# A nanobody against a bacterial DUF4406 protein

The target was a bacterial protein containing a DUF4406 domain, and the binder was a 121-residue nanobody.

Target sequence: MAKVIYVAGKFRAKTAYGIHLNVLKAEAKALELWRDGWVVICPHLNTANFQGELPDEVWLEGTMEMLRRCDAIYMTEGYEQSEGSMAELEEAKRLGLEIIFE

Starting nanobody: QVQLQESGGGLEQPGGSLRLSCATSGVIAGIVAVGWYRQAPGKQRELVATFLIGDKIKYADFVEGRFTISRDNAKNTVYLQMNGLRPEDTAVYYCHARRTAGPFDVSIDYWGQGTQVTVSS

The site combined target loops around F11, R12 and Q51 with helical surfaces around H44, D56 to M64, and E83 to E91. It mixed hydrophobic side chains with many acidic ones, and the nanobody approached mainly through CDR3. Numbering is sequential along each chain and follows no antibody scheme.

All structures and outcomes here are model predictions, not experimental results. Each design was built on and compared with the reference, the best design up to that point.

## 1. R98K/R99K/P103E

In CDR3, R98 and R99 formed salt bridges with target E83 and E61, while P103 rested against target F11, P43 and H44. Predicted binding weakened, so the starting nanobody remained the reference. K98 kept its bridge, K99 did not, and E103 hydrogen-bonded to target T47. The lost bridge or the added negative charge near an acidic surface may have been responsible.

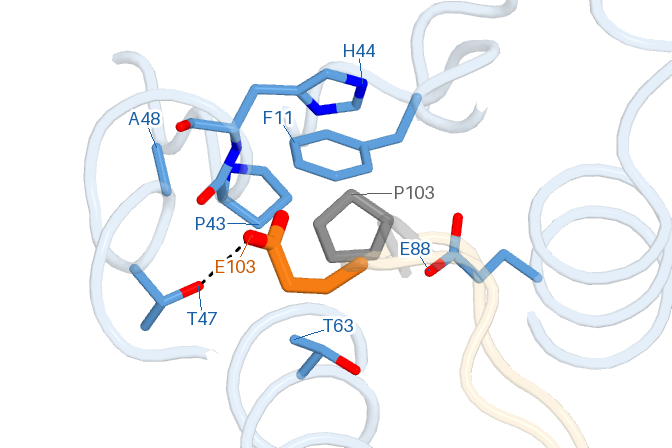
P103E near target F11, P43, H44 and T47, with the old side chain gray, the new one orange and target residues blue. Each close-up shows one of several predicted models, with close polar atoms joined by dashes; the text follows the consensus of the predictions, so the two can differ.

## 2. A29Y

A29 in CDR1 touched target M64 and E91. The predicted effect of A29Y on binding was a reduction, and it was dropped. Tyrosine reached target M64 and R68 but left E91, and binder I28 lost target R94. The bulky ring probably displaced the loop.

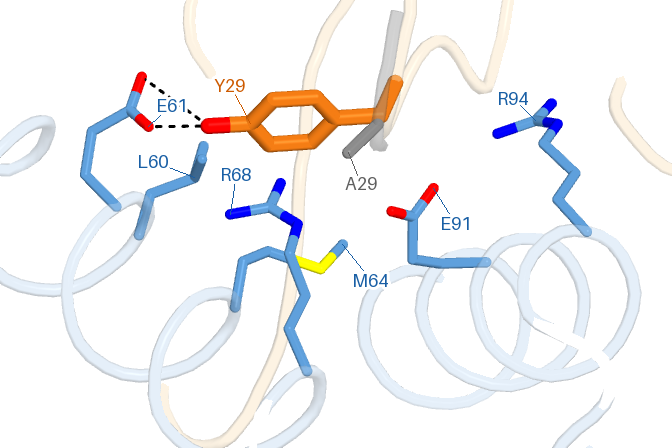
A29Y near target M64, R68 and E91.

## 3. V27A/I28Y/P103N

In CDR1, V27 had no steady contact and I28 touched target R94, while CDR3's P103 lay against target F11, P43 and H44. Predicted binding was better than that of the reference, and all three mutations were carried forward.

A27 only grazed target E61, and Y28 made no lasting contact. N103 touched target P43, T47 and T63 and hydrogen-bonded to T47, while binder T100 and D105 gained hydrogen bonds to the target backbone. A neutral polar group may suit this spot, although no mutation was tested separately.

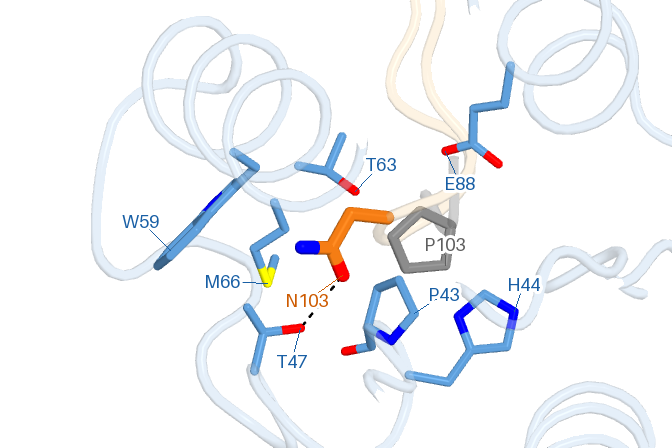
P103N near target P43, H44, T47 and T63.

## 4. A101L

A101 in CDR3 touched target L60. The modeled complex suggested that A101L loosened binding greatly, and it was discarded. Leucine found no additional partner, and binder T100 and G102 lost hydrogen bonds to target E83 and E88. Its bulk probably pushed these neighbors out of place.

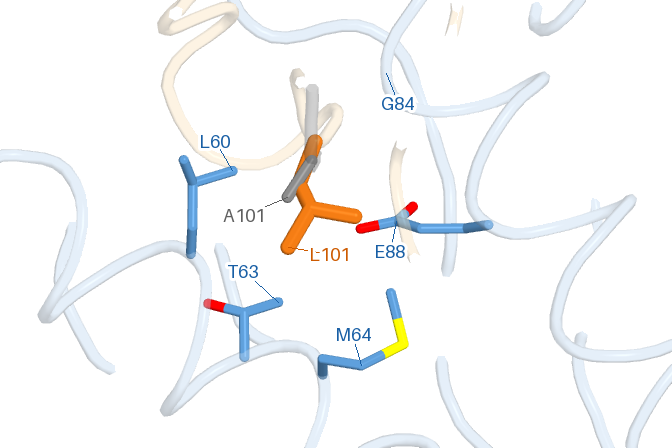
A101L near target L60, M64 and E88.

## 5. A101M

Methionine replaced the same alanine beside target L60. The prediction was weakened binding, so alanine stayed. M101 reached target L60, M64 and E88, but binder T100 again lost its hydrogen bond to E83. A flexible chain seemed easier to accommodate than branched leucine, though still too large.

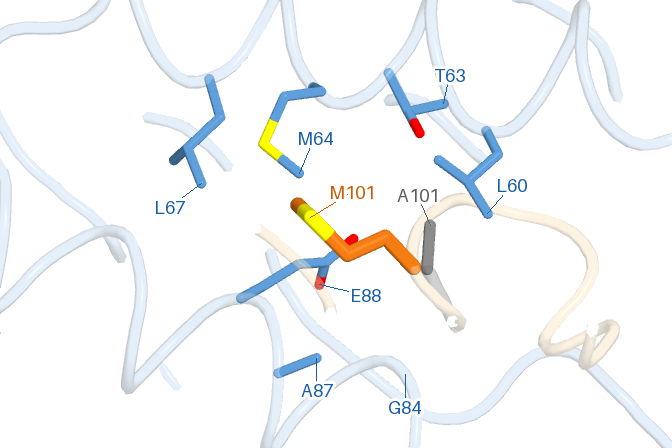
A101M near target L60, M64 and E88.

## 6. I53E

I53 in CDR2 lay against target M86 and E90. The predicted effect of I53E was a large reduction in binding, and it was rejected. The complex could not be modeled reliably. Glutamate plausibly gave up hydrophobic contact with target M86 while being repelled by E90.

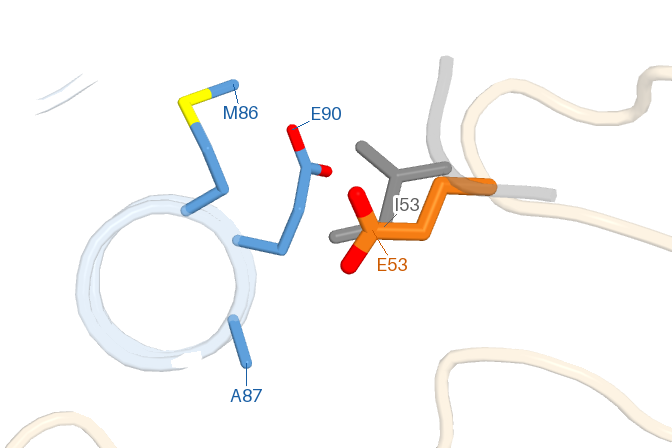
I53E near target M86, A87 and E90.

## 7. V106F

V106 in CDR3 touched target D56, W59 and L60. Binding after V106F was predicted to be better, and this design became the reference.

F106 contacted target D56 and W59, and its backbone hydrogen-bonded to R12. Binder T100 also bonded to target R12, giving up its bond to E83. The rigid aromatic ring may have fitted against target W59 in a way that positioned the loop for these bonds.

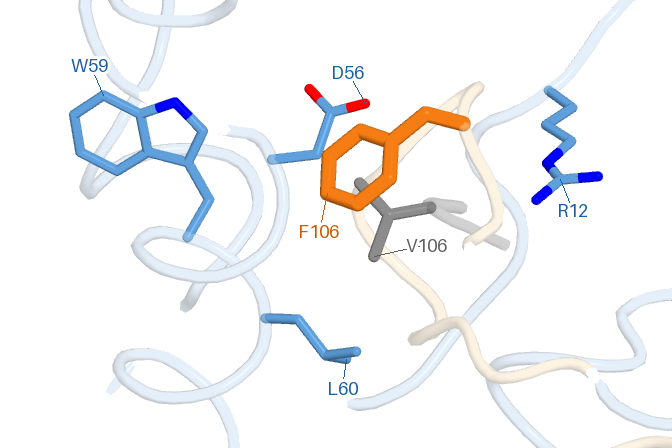
V106F near target R12, D56 and W59.

## 8. A29Q/T100W/Y110R

A29 touched target M64 and E91, T100 met target R12 and E83, and Y110 in CDR3 brushed target E57. The modeling suggested much looser binding, so the reference stood. No reliable arrangement emerged. Tryptophan may have crowded the space that threonine filled, but the three effects could not be separated.

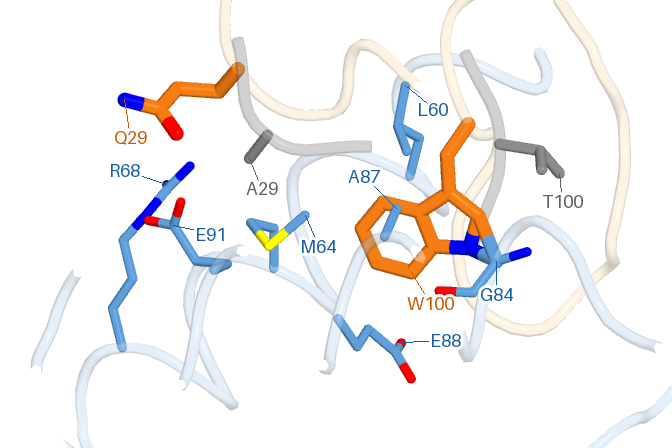
T100W and A29Q near target M64, G84, E88 and E91.

## 9. I53L

I53 now contacted target E83, M86 and A87. Predicted binding was greatly weakened by I53L, which was not kept. Leucine retained only target M86, and binder T100 and N103 lost hydrogen bonds to target R12 and T63. Since the two side chains are isomers, the position of the branch probably mattered.

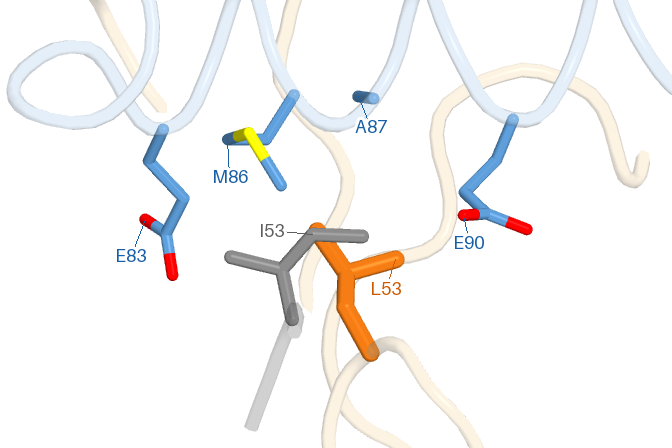
I53L near target E83, M86 and A87.

## 10. G102Q

The backbone of G102 in CDR3 hydrogen-bonded to target E88. The predicted effect of G102Q was a large reduction in binding, and glycine stayed. Glutamine bonded to target Y6, G9, S85 and E88, but binder N103 lost target H44 and T63, and F104 lost L60. The new bonds apparently could not offset disturbing a loop that may need glycine's compactness or backbone freedom.

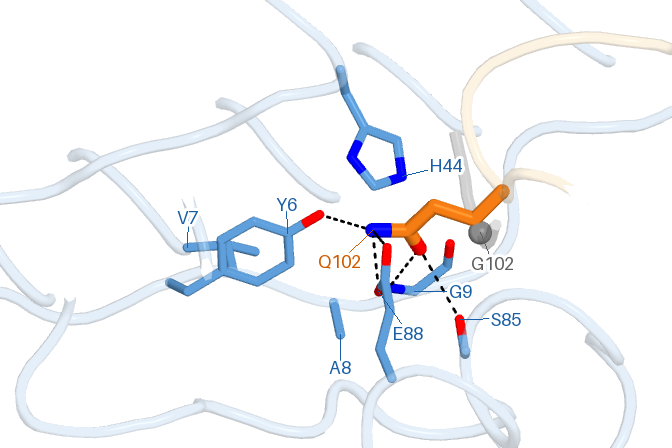
G102Q near target Y6, G9, S85 and E88.

## 11. R99N/F104V/D105S

In CDR3, R99 bridged to target E61, F104 lay against target Q51, W59, L60 and T63, and D105 touched target F11. Predicted binding was far worse than that of the reference, and the set was dropped. N99 and V104 kept side-chain contact only with target L60, while S105 made glancing contacts. Losing both charge pairing and aromatic surface probably contributed.

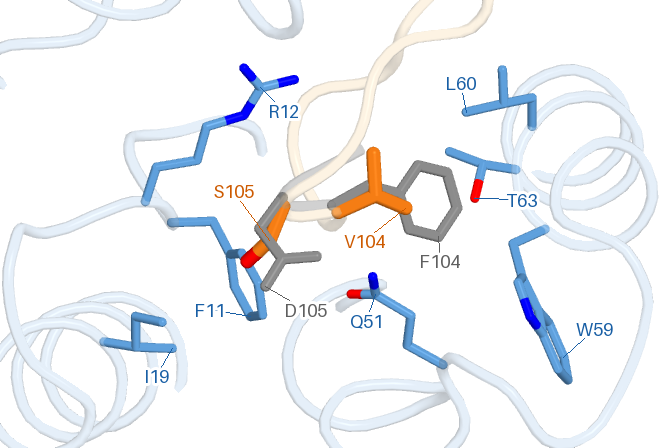
F104V and D105S near target F11, Q51, W59 and L60.

## 12. A29G/T100Y/F106G

A29 touched target M64 and E91, T100 met target R12 and E83, and F106 lay against target D56 and W59. The modeling suggested much looser binding, and none of the mutations was kept. The nanobody could not be placed with confidence. Removing the ring at 106 or crowding position 100 could each have contributed.

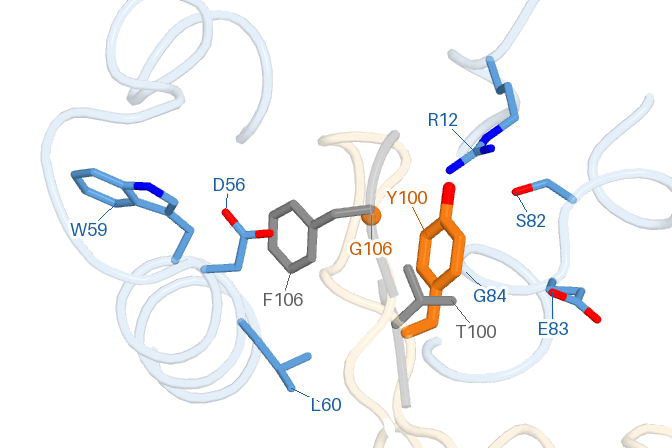
T100Y and F106G near target R12, W59 and E83.

## 13. V32I/G102H/N103I

V32 in CDR1 touched target E83, G102 bonded to target E88, and N103 met target P43, H44 and T63. Predicted binding weakened sharply, leaving the reference in place. I32 kept its contact, and H102 made many, including hydrogen bonds to target H44 and E88. However, I103 only skimmed the surface and binder R98 lost its salt bridge. Filling the space at 102 may again have displaced the loop, though that mutation was not isolated.

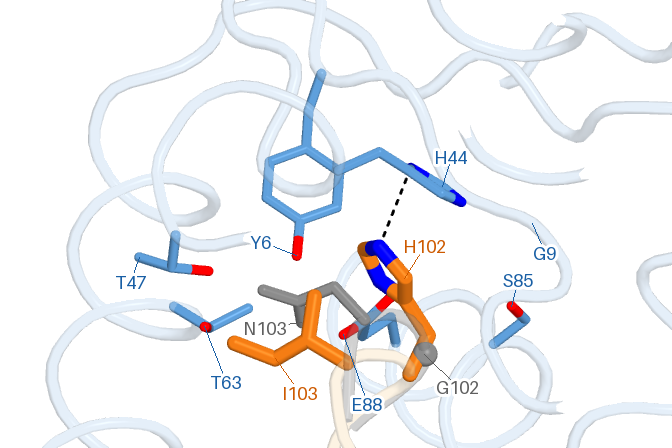
G102H and N103I near target Y6, H44, T63 and E88.

## 14. G30A/R99Q/F106R

G30 in CDR1 grazed target M64 and A87, R99 bridged to target E61, and F106 touched target D56 and W59. The predicted effect on binding was a large reduction, and the design was discarded. No dependable complex was obtained. The missing salt bridge and an arginine placed near target R12 were both possible causes.

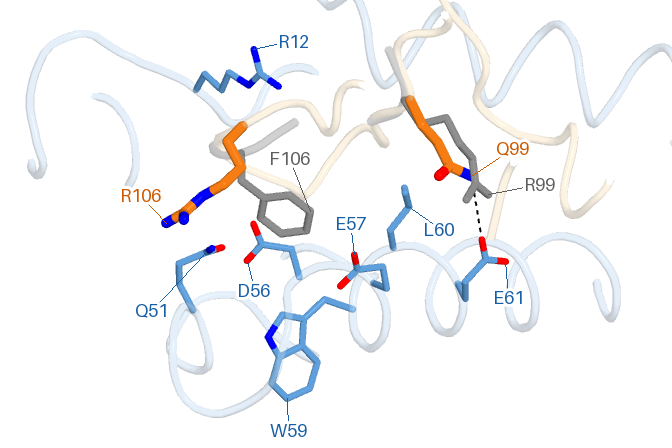
F106R and R99Q near target R12, W59 and E61.

## 15. R99Q

R99 touched target L60 and paired with E61. Binding after R99Q alone was predicted to be far worse, so arginine stayed. The placement was again uncertain, showing that this mutation could by itself account for the previous result. Neutral glutamine cannot form the salt bridge, which probably helped anchor CDR3.

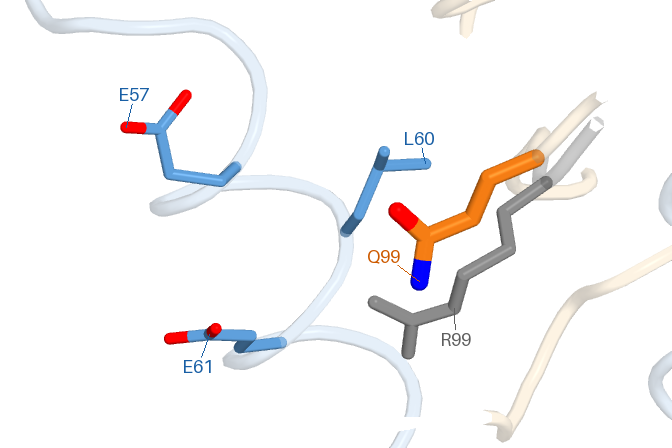
R99Q near target E57, L60 and E61.

## 16. I53T

I53 rested against target E83, M86 and A87. The modeled complex suggested that I53T loosened binding, and it was not adopted. Threonine kept target E83 and M86 but lost A87. It branches at the same carbon as isoleucine, which may explain why it cost less than leucine despite being smaller and more polar.

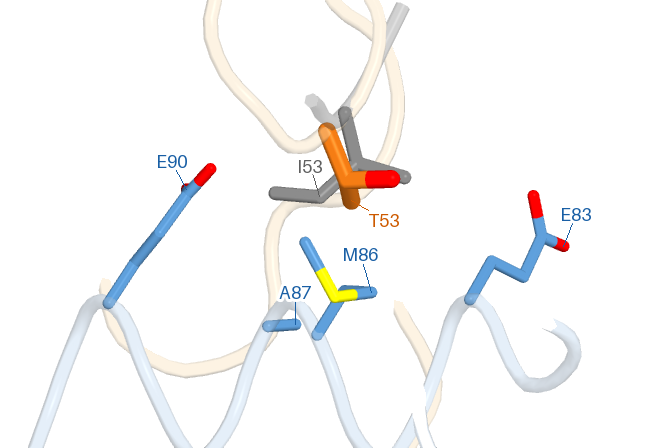
I53T near target E83, M86 and A87.

## 17. F106M

F106 contacted target D56 and W59 and bonded through its backbone to R12. Predicted binding was greatly weakened by F106M, so phenylalanine stayed. Methionine touched target D56, W59 and L60, much as valine had, but positions 100 and 106 both lost their bonds to target R12. Hydrophobicity alone seemed insufficient without the ring's shape.

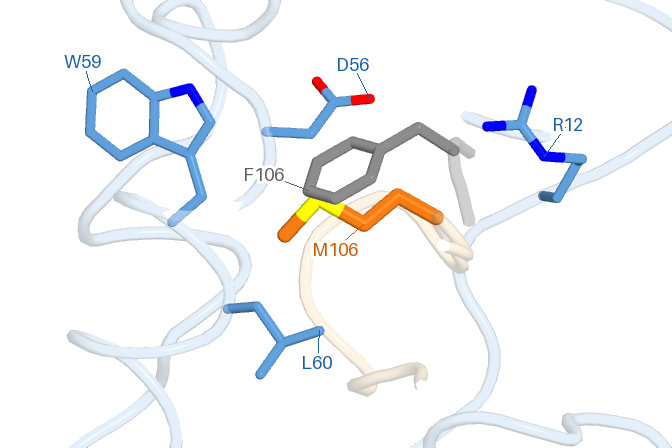
F106M near target R12, D56, W59 and L60.

## 18. Y28T/A101G/N103A

Y28 had no steady partner, A101 lightly touched target L60 and nearby residues, and N103 met target P43, H44 and T63. The predicted effect on binding was a large reduction, and the set was rejected. T28 remained unengaged, G101 made only faint contacts, and A103 touched target W59 instead. Loss of asparagine's hydrogen bond or a floppier loop may have been responsible.

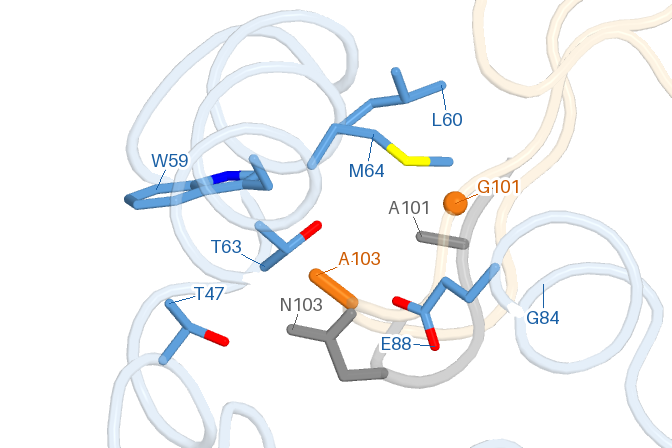
N103A and A101G near target W59, L60 and T63.

## What the target wants from a binder

The best was design 7, carrying V27A/I28Y/P103N/V106F. Its predicted binding was far better than that of the starting nanobody, with moderate confidence in the modeled interface.

Final nanobody: QVQLQESGGGLEQPGGSLRLSCATSGAYAGIVAVGWYRQAPGKQRELVATFLIGDKIKYADFVEGRFTISRDNAKNTVYLQMNGLRPEDTAVYYCHARRTAGNFDFSIDYWGQGTQVTVSS

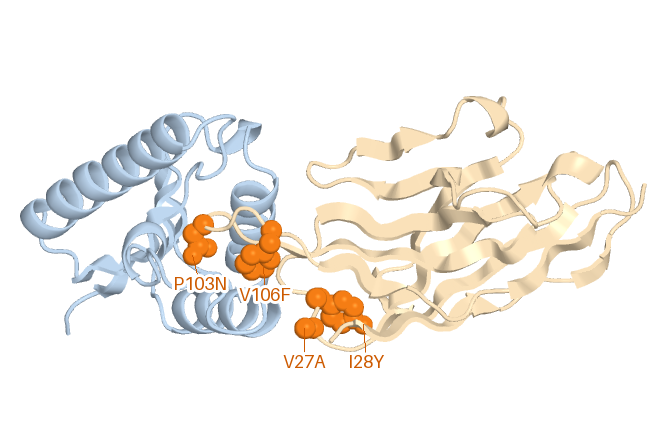
The whole final complex, with the target pale blue, the binder pale orange and side chains that differ from the start as orange spheres.

The predictions favored an interface carried by CDR3, with arginine at 99 pairing with target E61 and phenylalanine at 106 beside target W59. They preferred a small alanine at 101 and glycine at 102, whose backbone bonded to target E88. Outside CDR3, they favored isoleucine at 53 against target M86 and A87, and alanine over tyrosine at 29.

Binder R98 paired with target E83, T100 bonded to R12, N103 bonded to T63, and F104 covered W59 and L60. These residues looked worth keeping, although they were changed only in combinations.

The predictions argued against bulk at 29, 101 and 102, a neutral residue at 99, and an acidic or differently branched side chain at 53. Extra contacts from one residue were repeatedly outweighed, apparently because its neighbors lost their own.